# Mutating a minibinder against a fungal Clr2-domain protein

The target was the cryptic loci regulator 2 (Clr2) N-terminal domain-containing protein of Aureobasidium pullulans.

Target sequence: MANPAPIPPVVLNGHLPVQDIDLSDAQYPRDGVTYQPTNPNIVREPDAVFLQSLTQSINNSAHVSTLGHRVNFVNGTPVGYGLFTVHRPFVHQPRGHRYVFGHPSGGAFRSMSVFSEHVVSIIQNNLDNCSCRLCQPGVWMHSQLEKHRARRAGATTTHLSPVPPAAPAAPTVS

Starting 64-residue binder: MKFFAAGIKYIDENYKYVPLEFLIELLEELIEEAELFADNEEARKNIKEMRERLEYFKKKYANQ

Predicted structure:
Amino acid sequence: MANPAPIPPVVLNGHLPVQDIDLSDAQYPRDGVTYQPTNPNIVREPDAVFLQSLTQSINNSAHVSTLGHRVNFVNGTPVGYGLFTVHRPFVHQPRGHRYVFGHPSGGAFRSMSVFSEHVVSIIQNNLDNCSCRLCQPGVWMHSQLEKHRARRAGATTTHLSPVPPAAPAAPTVS
Amino acid sequence: MKFFAAGIKYIDENYKYVPLEFLIELLEELIEEAELFADNEEARKNIKEMRERLEYFKKKYANQ
């Protein structure tokens, strides 16, 4: 398979029901700390863009299996969190890069995919056990290393093991 | 800041045992995040030191 086809957002989990979720509802933990940018190069995106991106990220991920349903984020953002574009005028990135700010550690999530792990913990009211990049950075780094090793092992195995597995079972020898 | 300190600690403790490419990627992430939040001389000094370390790893990787 040289060219993996684009996968529509609902193909992998299309049979699971969609649940409307208002992350701003009082039933959900409110751990966010509103970020106030001091740099004009940091621009807050509309909440609708934030919610649409987060919806797509979770529905295209293994998190749907963890939740047991797909999501449709409606009404408000996770309280205290925002999606921001950071422009760097001296770098060749004319559109800037999007971050999610608001985590109580004071850090930022570099992608919606990374933030989605934290959002699952919000949905499940289980922040005490959240292993996202900012809640448990050591655990997160270890998991990223294991993913890196798996990618390397897959590529290396394809190339570095040319000897057929049948050679040790050599029925022709007998 | 918690991520930054954990990242530096991870690198200091594991650089001998993990792929160099992974260390470069992680250090680039740490520098990017540190630059987002740098607001004092100590932070800028720490970033400078991390960039020197990044260059060391990149040179080592290029020589493999």

The site combined a target helix, running through Pro137, Trp140, Met141, Leu145 and His148, with a neighbouring patch of strands and loops that included Tyr99, Phe101 and Ser105 to Ala108. Several arginines bordered these surfaces. The binder approached with two helices and the loop between them.

All structures and binding effects were computed by a model rather than measured. Each variant carried one new binder mutation and was compared with the incumbent, the best design up to that point.

## Phe22His

Phe22His, in the second helix, underperformed the starting design by a wide margin in silico. The phenylalanine had rested against target Gln144, Leu145 and His148, whereas the variant could not be placed reliably on the target. Histidine's smaller, more polar ring was probably a poor cover for the leucine.

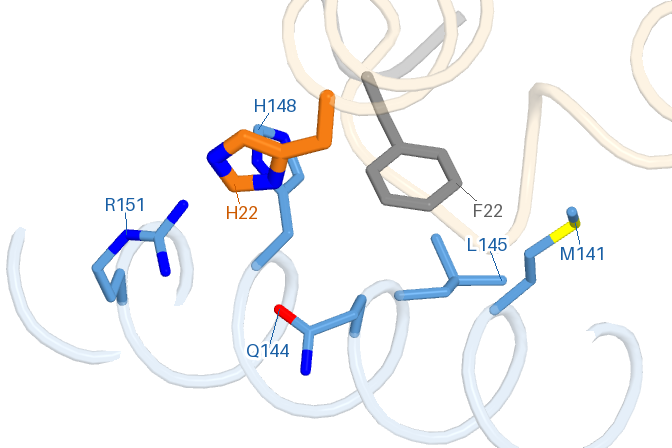
Phe22His laid onto the earlier pose near target Gln144, Leu145 and His148, with the old side chain gray, the new one orange and target residues blue. The close-ups each come from a single predicted structure, whose polar contacts are dashed; the text follows the consensus of the predictions, so the two can differ.

## Tyr17Thr

The loop mutation Tyr17Thr was predicted to be very helpful and became the incumbent. Tyr17 had formed a backbone hydrogen bond to target Arg149, which Thr17 only grazed. The binder shifted: Glu32 lost its hydrogen bond to target Tyr99, while Phe3 gained packing against target Ser105 and Gly107 and a backbone-to-backbone hydrogen bond with Ser105. The benefit may therefore have been indirect, with a smaller loop residue letting the first helix settle.

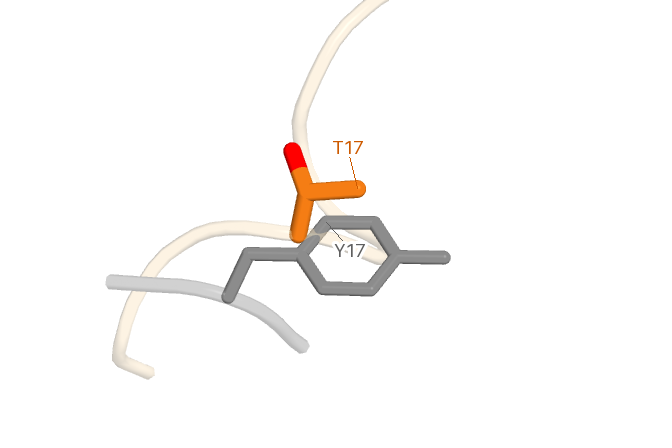
Tyr17Thr, with no target residue close enough to be drawn.

## Phe4Gln

Phe4Gln, in the first helix, was predicted to be harmful. Phe4 had lain against target Gly107, but glutamine found no lasting partner. The pose moved, and binder Phe3 lost its hold on Ser105 and Gly107, although Lys2 and Glu29 gained contacts. A flat ring plausibly suited the exposed backbone of a glycine better than a flexible amide did.

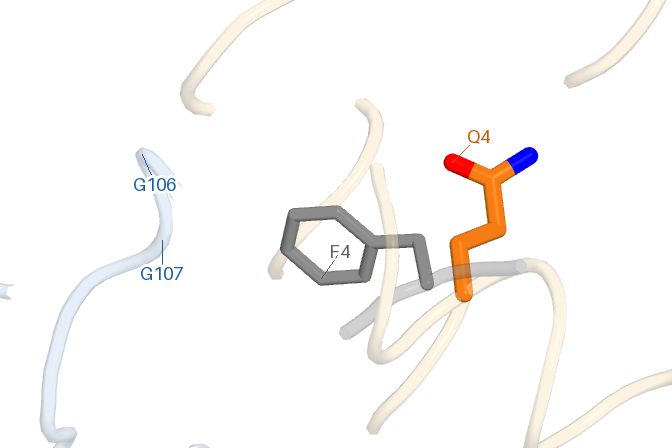
Phe4Gln beside target Gly106 and Gly107.

## Leu26Trp

In the second helix, Leu26Trp underperformed severely in silico. Leucine had packed against target Trp140, while tryptophan met Met141 instead. Binder Phe22 also reached Met141, but Phe3 lost contact with target Arg133, Ala6 with Pro137 and Glu25 with His148. The bulky indole may have kept the surrounding residues from fitting closely.

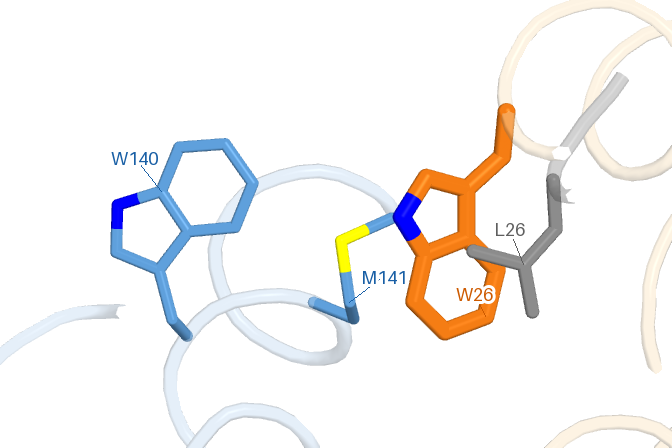
Leu26Trp beside target Trp140 and Met141.

## Phe37Lys

The model predicted serious harm from Phe37Lys, at the end of the second helix. Phe37 had nestled among target Tyr35, Phe101, Gly107 and Ala108, and with lysine no dependable pose emerged. This largely nonpolar patch presumably offered little to compensate a charged amine for leaving water.

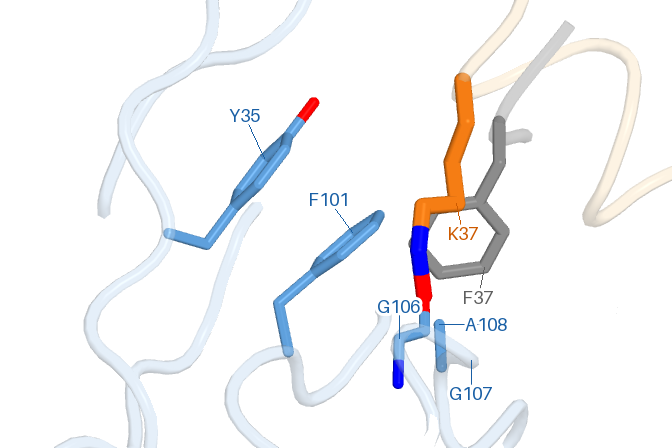
Phe37Lys near target Tyr35, Phe101, Gly107 and Ala108.

## Phe3Tyr

Phe3Tyr, near the start of the first helix, underperformed in silico. Phe3 had packed against target Ser105, Gly107, Arg133, Leu134 and Pro137. Tyrosine kept most of this, reached Met141 and traded packing on Arg133 for a hydrogen bond. However, binder Phe4 left Gly107, and Leu26 and Glu29 left Trp140. Accommodating the hydroxyl seemed to cost more than its bond returned.

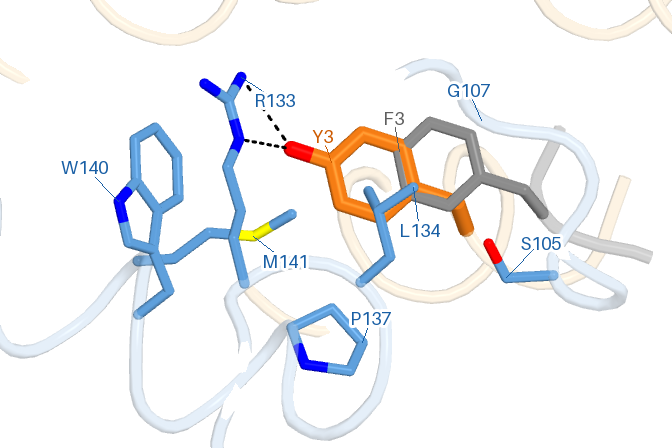
Phe3Tyr among target Ser105, Gly107, Arg133, Leu134, Pro137 and Met141.

## Pro19Lys

A harmful effect was predicted for Pro19Lys, in the connecting loop. Proline had only brushed target Leu145 and His148. Lysine extended to target Arg152, bringing two positive charges together, and the pose shifted. Repulsion was a likely cause of the decline.

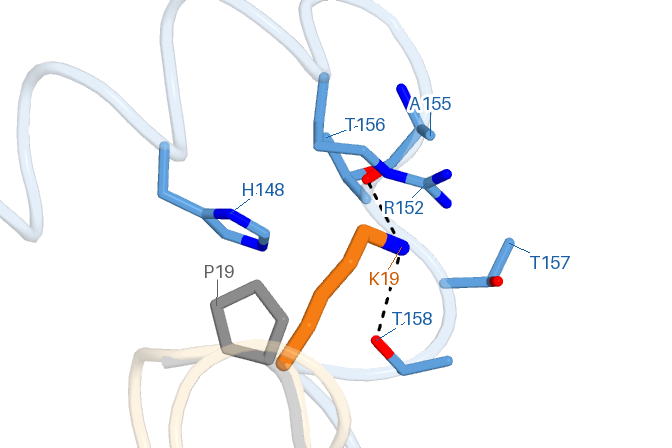
Pro19Lys near target His148 and Arg152, with the old binder laid onto the new pose.

## Glu25Gln

Glu25Gln, in the second helix, was predicted to be harmless but no help, so it was not kept. Glutamate had made a hydrogen bond to target His148 and a salt bridge with Arg151, and the neutral amide scarcely reached either. Exposed polar pairs compete with water, which could explain why these were dispensable.

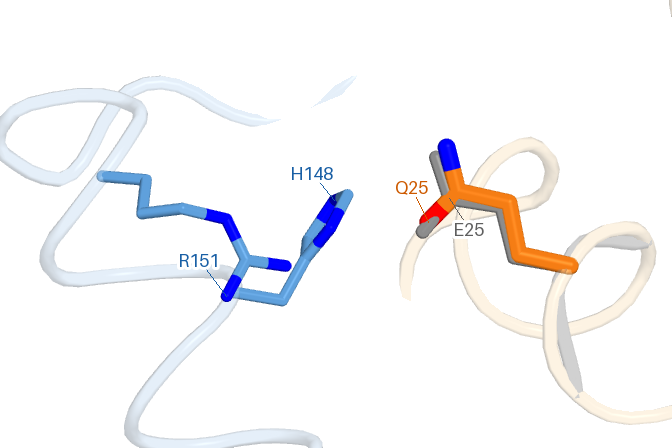
Glu25Gln beside target His148 and Arg151.

## Phe3Val

With Phe3Val, the first-helix variant fell far below the incumbent in silico. Valine still touched target Leu134 and Pro137 but lost Gly107, Arg133 and Ser105, including the backbone hydrogen bond. The binder shifted, and its Leu26 and Glu29 came away from target Trp140. A short hydrophobic side chain apparently could not span the space the ring had filled.

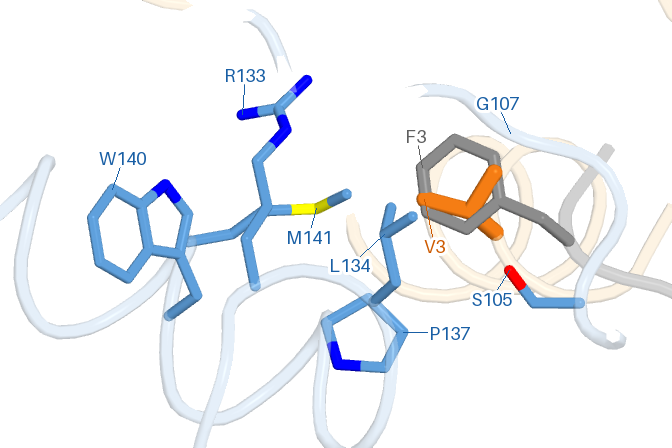
Phe3Val among target Ser105, Gly107, Arg133, Leu134 and Pro137.

## Tyr10Val

Tyr10Val, further along the first helix, was predicted to be very harmful. Tyrosine had packed on target Met141, and valine touched both Met141 and His142. Yet the pose changed, and binder Phe3 lost its contacts with Ser105 and Gly107. The ring may have propped the helix in a position that valine, smaller and less suited to helices, could not maintain.

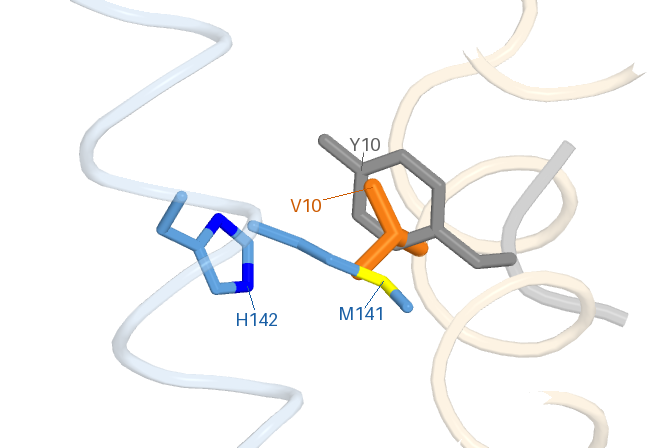
Tyr10Val near target Met141 and His142, with the old binder laid onto the new pose.

## Glu29Leu

Glu29Leu, midway along the second helix, performed on a par with the incumbent in silico and was set aside. Glutamate had packed against target Trp140, and leucine did the same while adding Arg110. Either residue could offer carbon atoms to the indole, so the charge appeared unimportant.

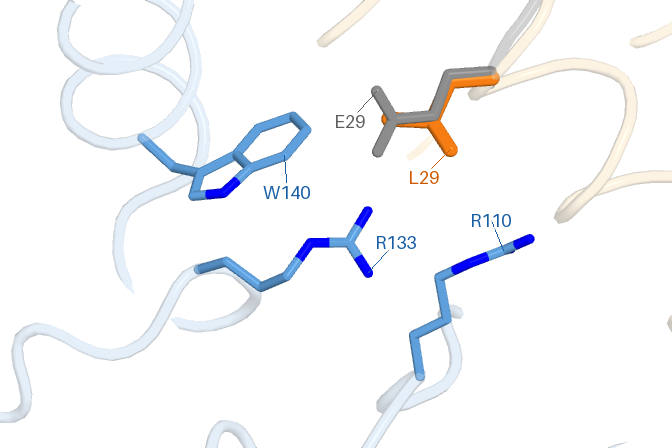
Glu29Leu near target Arg110, Arg133 and Trp140.

## Pro19Thr

The prediction for Pro19Thr was essentially no change, and proline stayed in the loop. In a shifted pose, threonine replaced proline's glancing contacts with a hydrogen bond to target His148. This tolerance suggested that the earlier lysine had suffered from its charge or length rather than from the loss of proline.

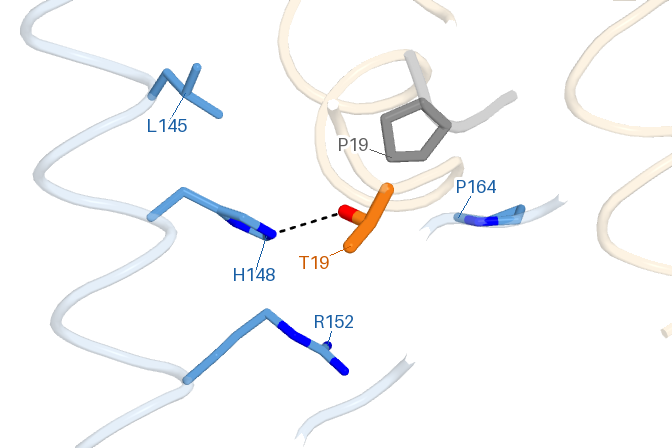
Pro19Thr near target Leu145, His148 and Arg152.

## Phe3Arg

Phe3Arg underperformed drastically in silico. The first helix had relied on Phe3 to bridge target Ser105, Gly107, Arg133, Leu134 and Pro137, and with arginine the model found no convincing arrangement. A positive group was probably ill suited to both the nonpolar surface and nearby Arg133. Taken with tyrosine and valine, this pointed to a need for a large side chain without a polar tip.

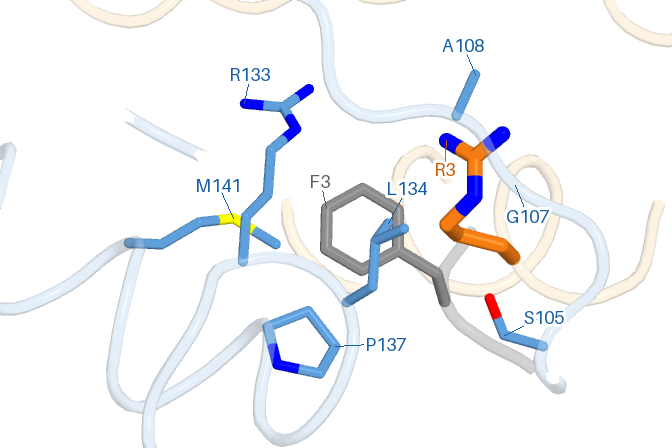
Phe3Arg among target Gly107, Arg133, Leu134, Pro137 and Met141.

## Tyr10Phe

In the first helix, Tyr10Phe outperformed the incumbent in silico and replaced it, joining Tyr17Thr. Where tyrosine had packed on target Met141, phenylalanine also engaged His142. Binder Glu25 lost its hydrogen bond to His148, and Glu29 left Trp140. Valine had touched the same two target residues as phenylalanine, so those contacts alone did not explain the gain. Keeping the ring while shedding the hydroxyl may have allowed a better fit.

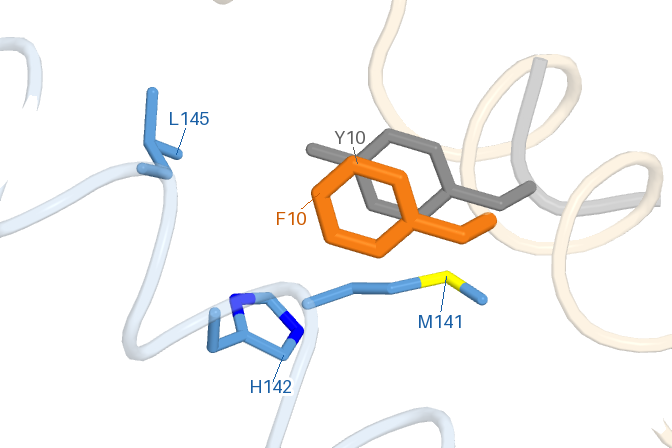
Tyr10Phe beside target Met141, His142 and Leu145.

## Glu33Ile

Glu33Ile, in the second helix, was predicted to be neutral and was not carried forward. Glutamate had formed a salt bridge with target Arg133 and a hydrogen bond to the Ala108 backbone. Isoleucine packed on Arg110 instead, while binder Phe3 and Phe4 shed some contacts. The new packing may have offset these losses, or the polar bonds may have contributed little.

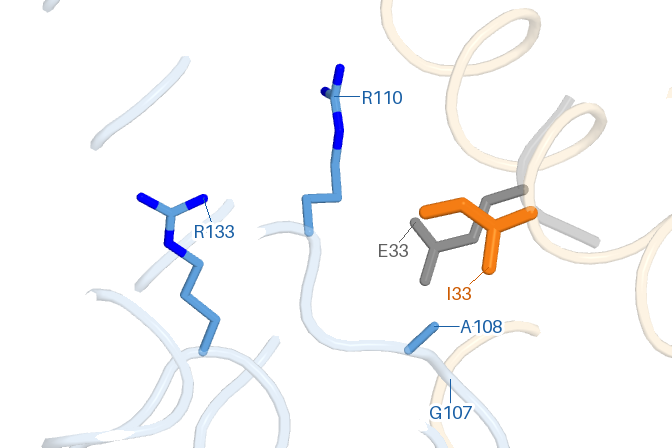
Glu33Ile near target Ala108, Arg110 and Arg133.

## Phe37Lys with Phe10 present

Applied to the current incumbent, Phe37Lys was again predicted to be highly harmful. The ring at the end of the second helix had covered target Tyr35, Phe101 and Gly106 to Ala108, whereas lysine merely skimmed the glycines. The binder shifted, and its Lys2 and Phe3 lost their backbone hydrogen bonds with target Ser105. New polar bonds from Glu32 to target Tyr99 and Arg110 did not compensate, suggesting that the ring helped seat both helices.

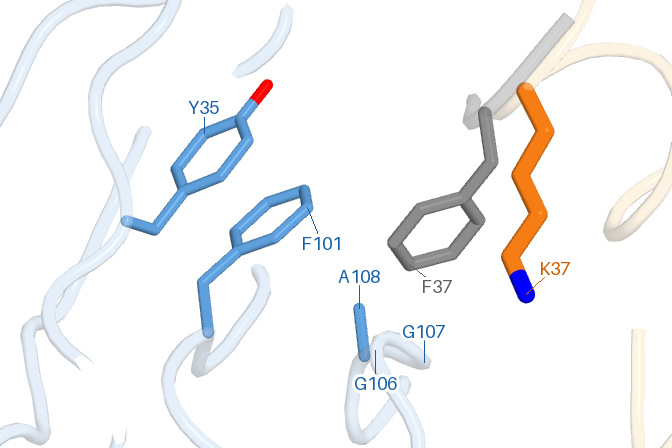
Phe37Lys near target Tyr35, Phe101, Gly106 and Gly107.

## Met1Leu

At the binder's N terminus, Met1Leu made no appreciable difference in silico, and methionine was retained. Both side chains packed on target Gly106, as suited two nonpolar residues of similar size. The pose shifted, and binder Glu33 exchanged its hydrogen bond to Ala108 for packing on Arg110.

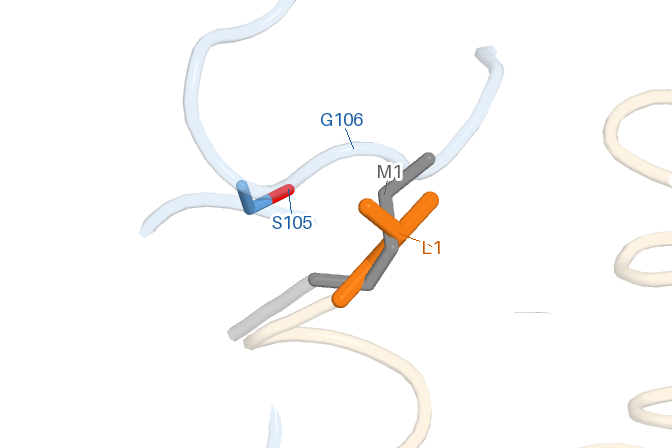
Met1Leu beside target Ser105 and Gly106.

## Val18Ile

The loop mutation Val18Ile was predicted to be harmless, with no gain to justify keeping it. Valine and isoleucine both packed against target Leu145. The extra carbon seemed to fit without finding anything further to cover.

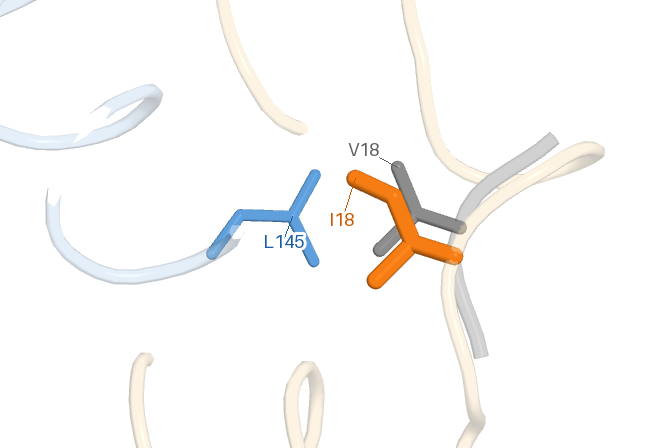
Val18Ile beside target Leu145.

## The resulting design

The best design carried Tyr17Thr and Tyr10Phe and greatly outperformed the starting binder in silico, with a confidently modelled interface. In this complex, Thr17 made a backbone hydrogen bond to target Arg149, as Tyr17 originally had.

Final sequence: MKFFAAGIKFIDENYKTVPLEFLIELLEELIEEAELFADNEEARKNIKEMRERLEYFKKKYANQ

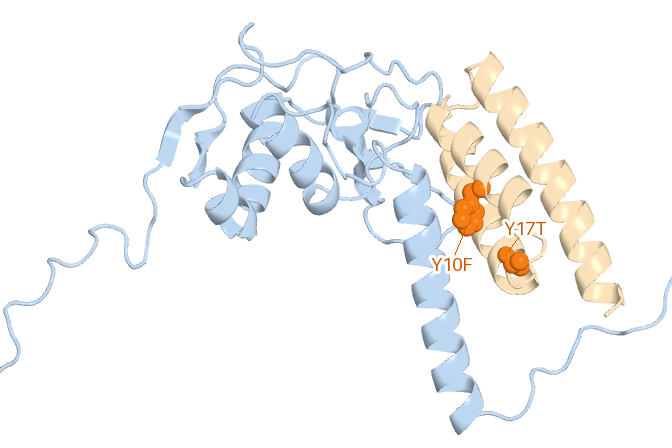
The whole final complex, with the target pale blue, the binder pale orange and the side chains that differ from the start as orange spheres.

## What this target wants from a binder

The predictions favored an interface carried by well-fitted nonpolar side chains. Binder Phe3 lay between the target's Ser105 loop and Leu134 and Pro137, Phe22 covered Leu145 and His148, and Phe37 sat against Tyr35 and Phe101. Every replacement tried at these positions was predicted to be harmful. The model also preferred phenylalanine to glutamine at position 4, phenylalanine to tyrosine or valine at position 10, leucine to tryptophan at position 26, and threonine to tyrosine at position 17.

Elsewhere there was more freedom. Positions 1 and 18 accepted similar hydrophobic residues, position 19 accepted threonine, and the glutamates at 25, 29 and 33 could each lose their charge without a clear predicted cost.

The predictions argued against shrinking the key rings or making them polar, adding bulk beside target Trp140, and placing positive charge near target Arg133 or Arg152. They also favored preserving the seating of the first helix against Ser105 and Gly107, since an extra hydrogen bond or salt bridge did not make up for disturbed packing.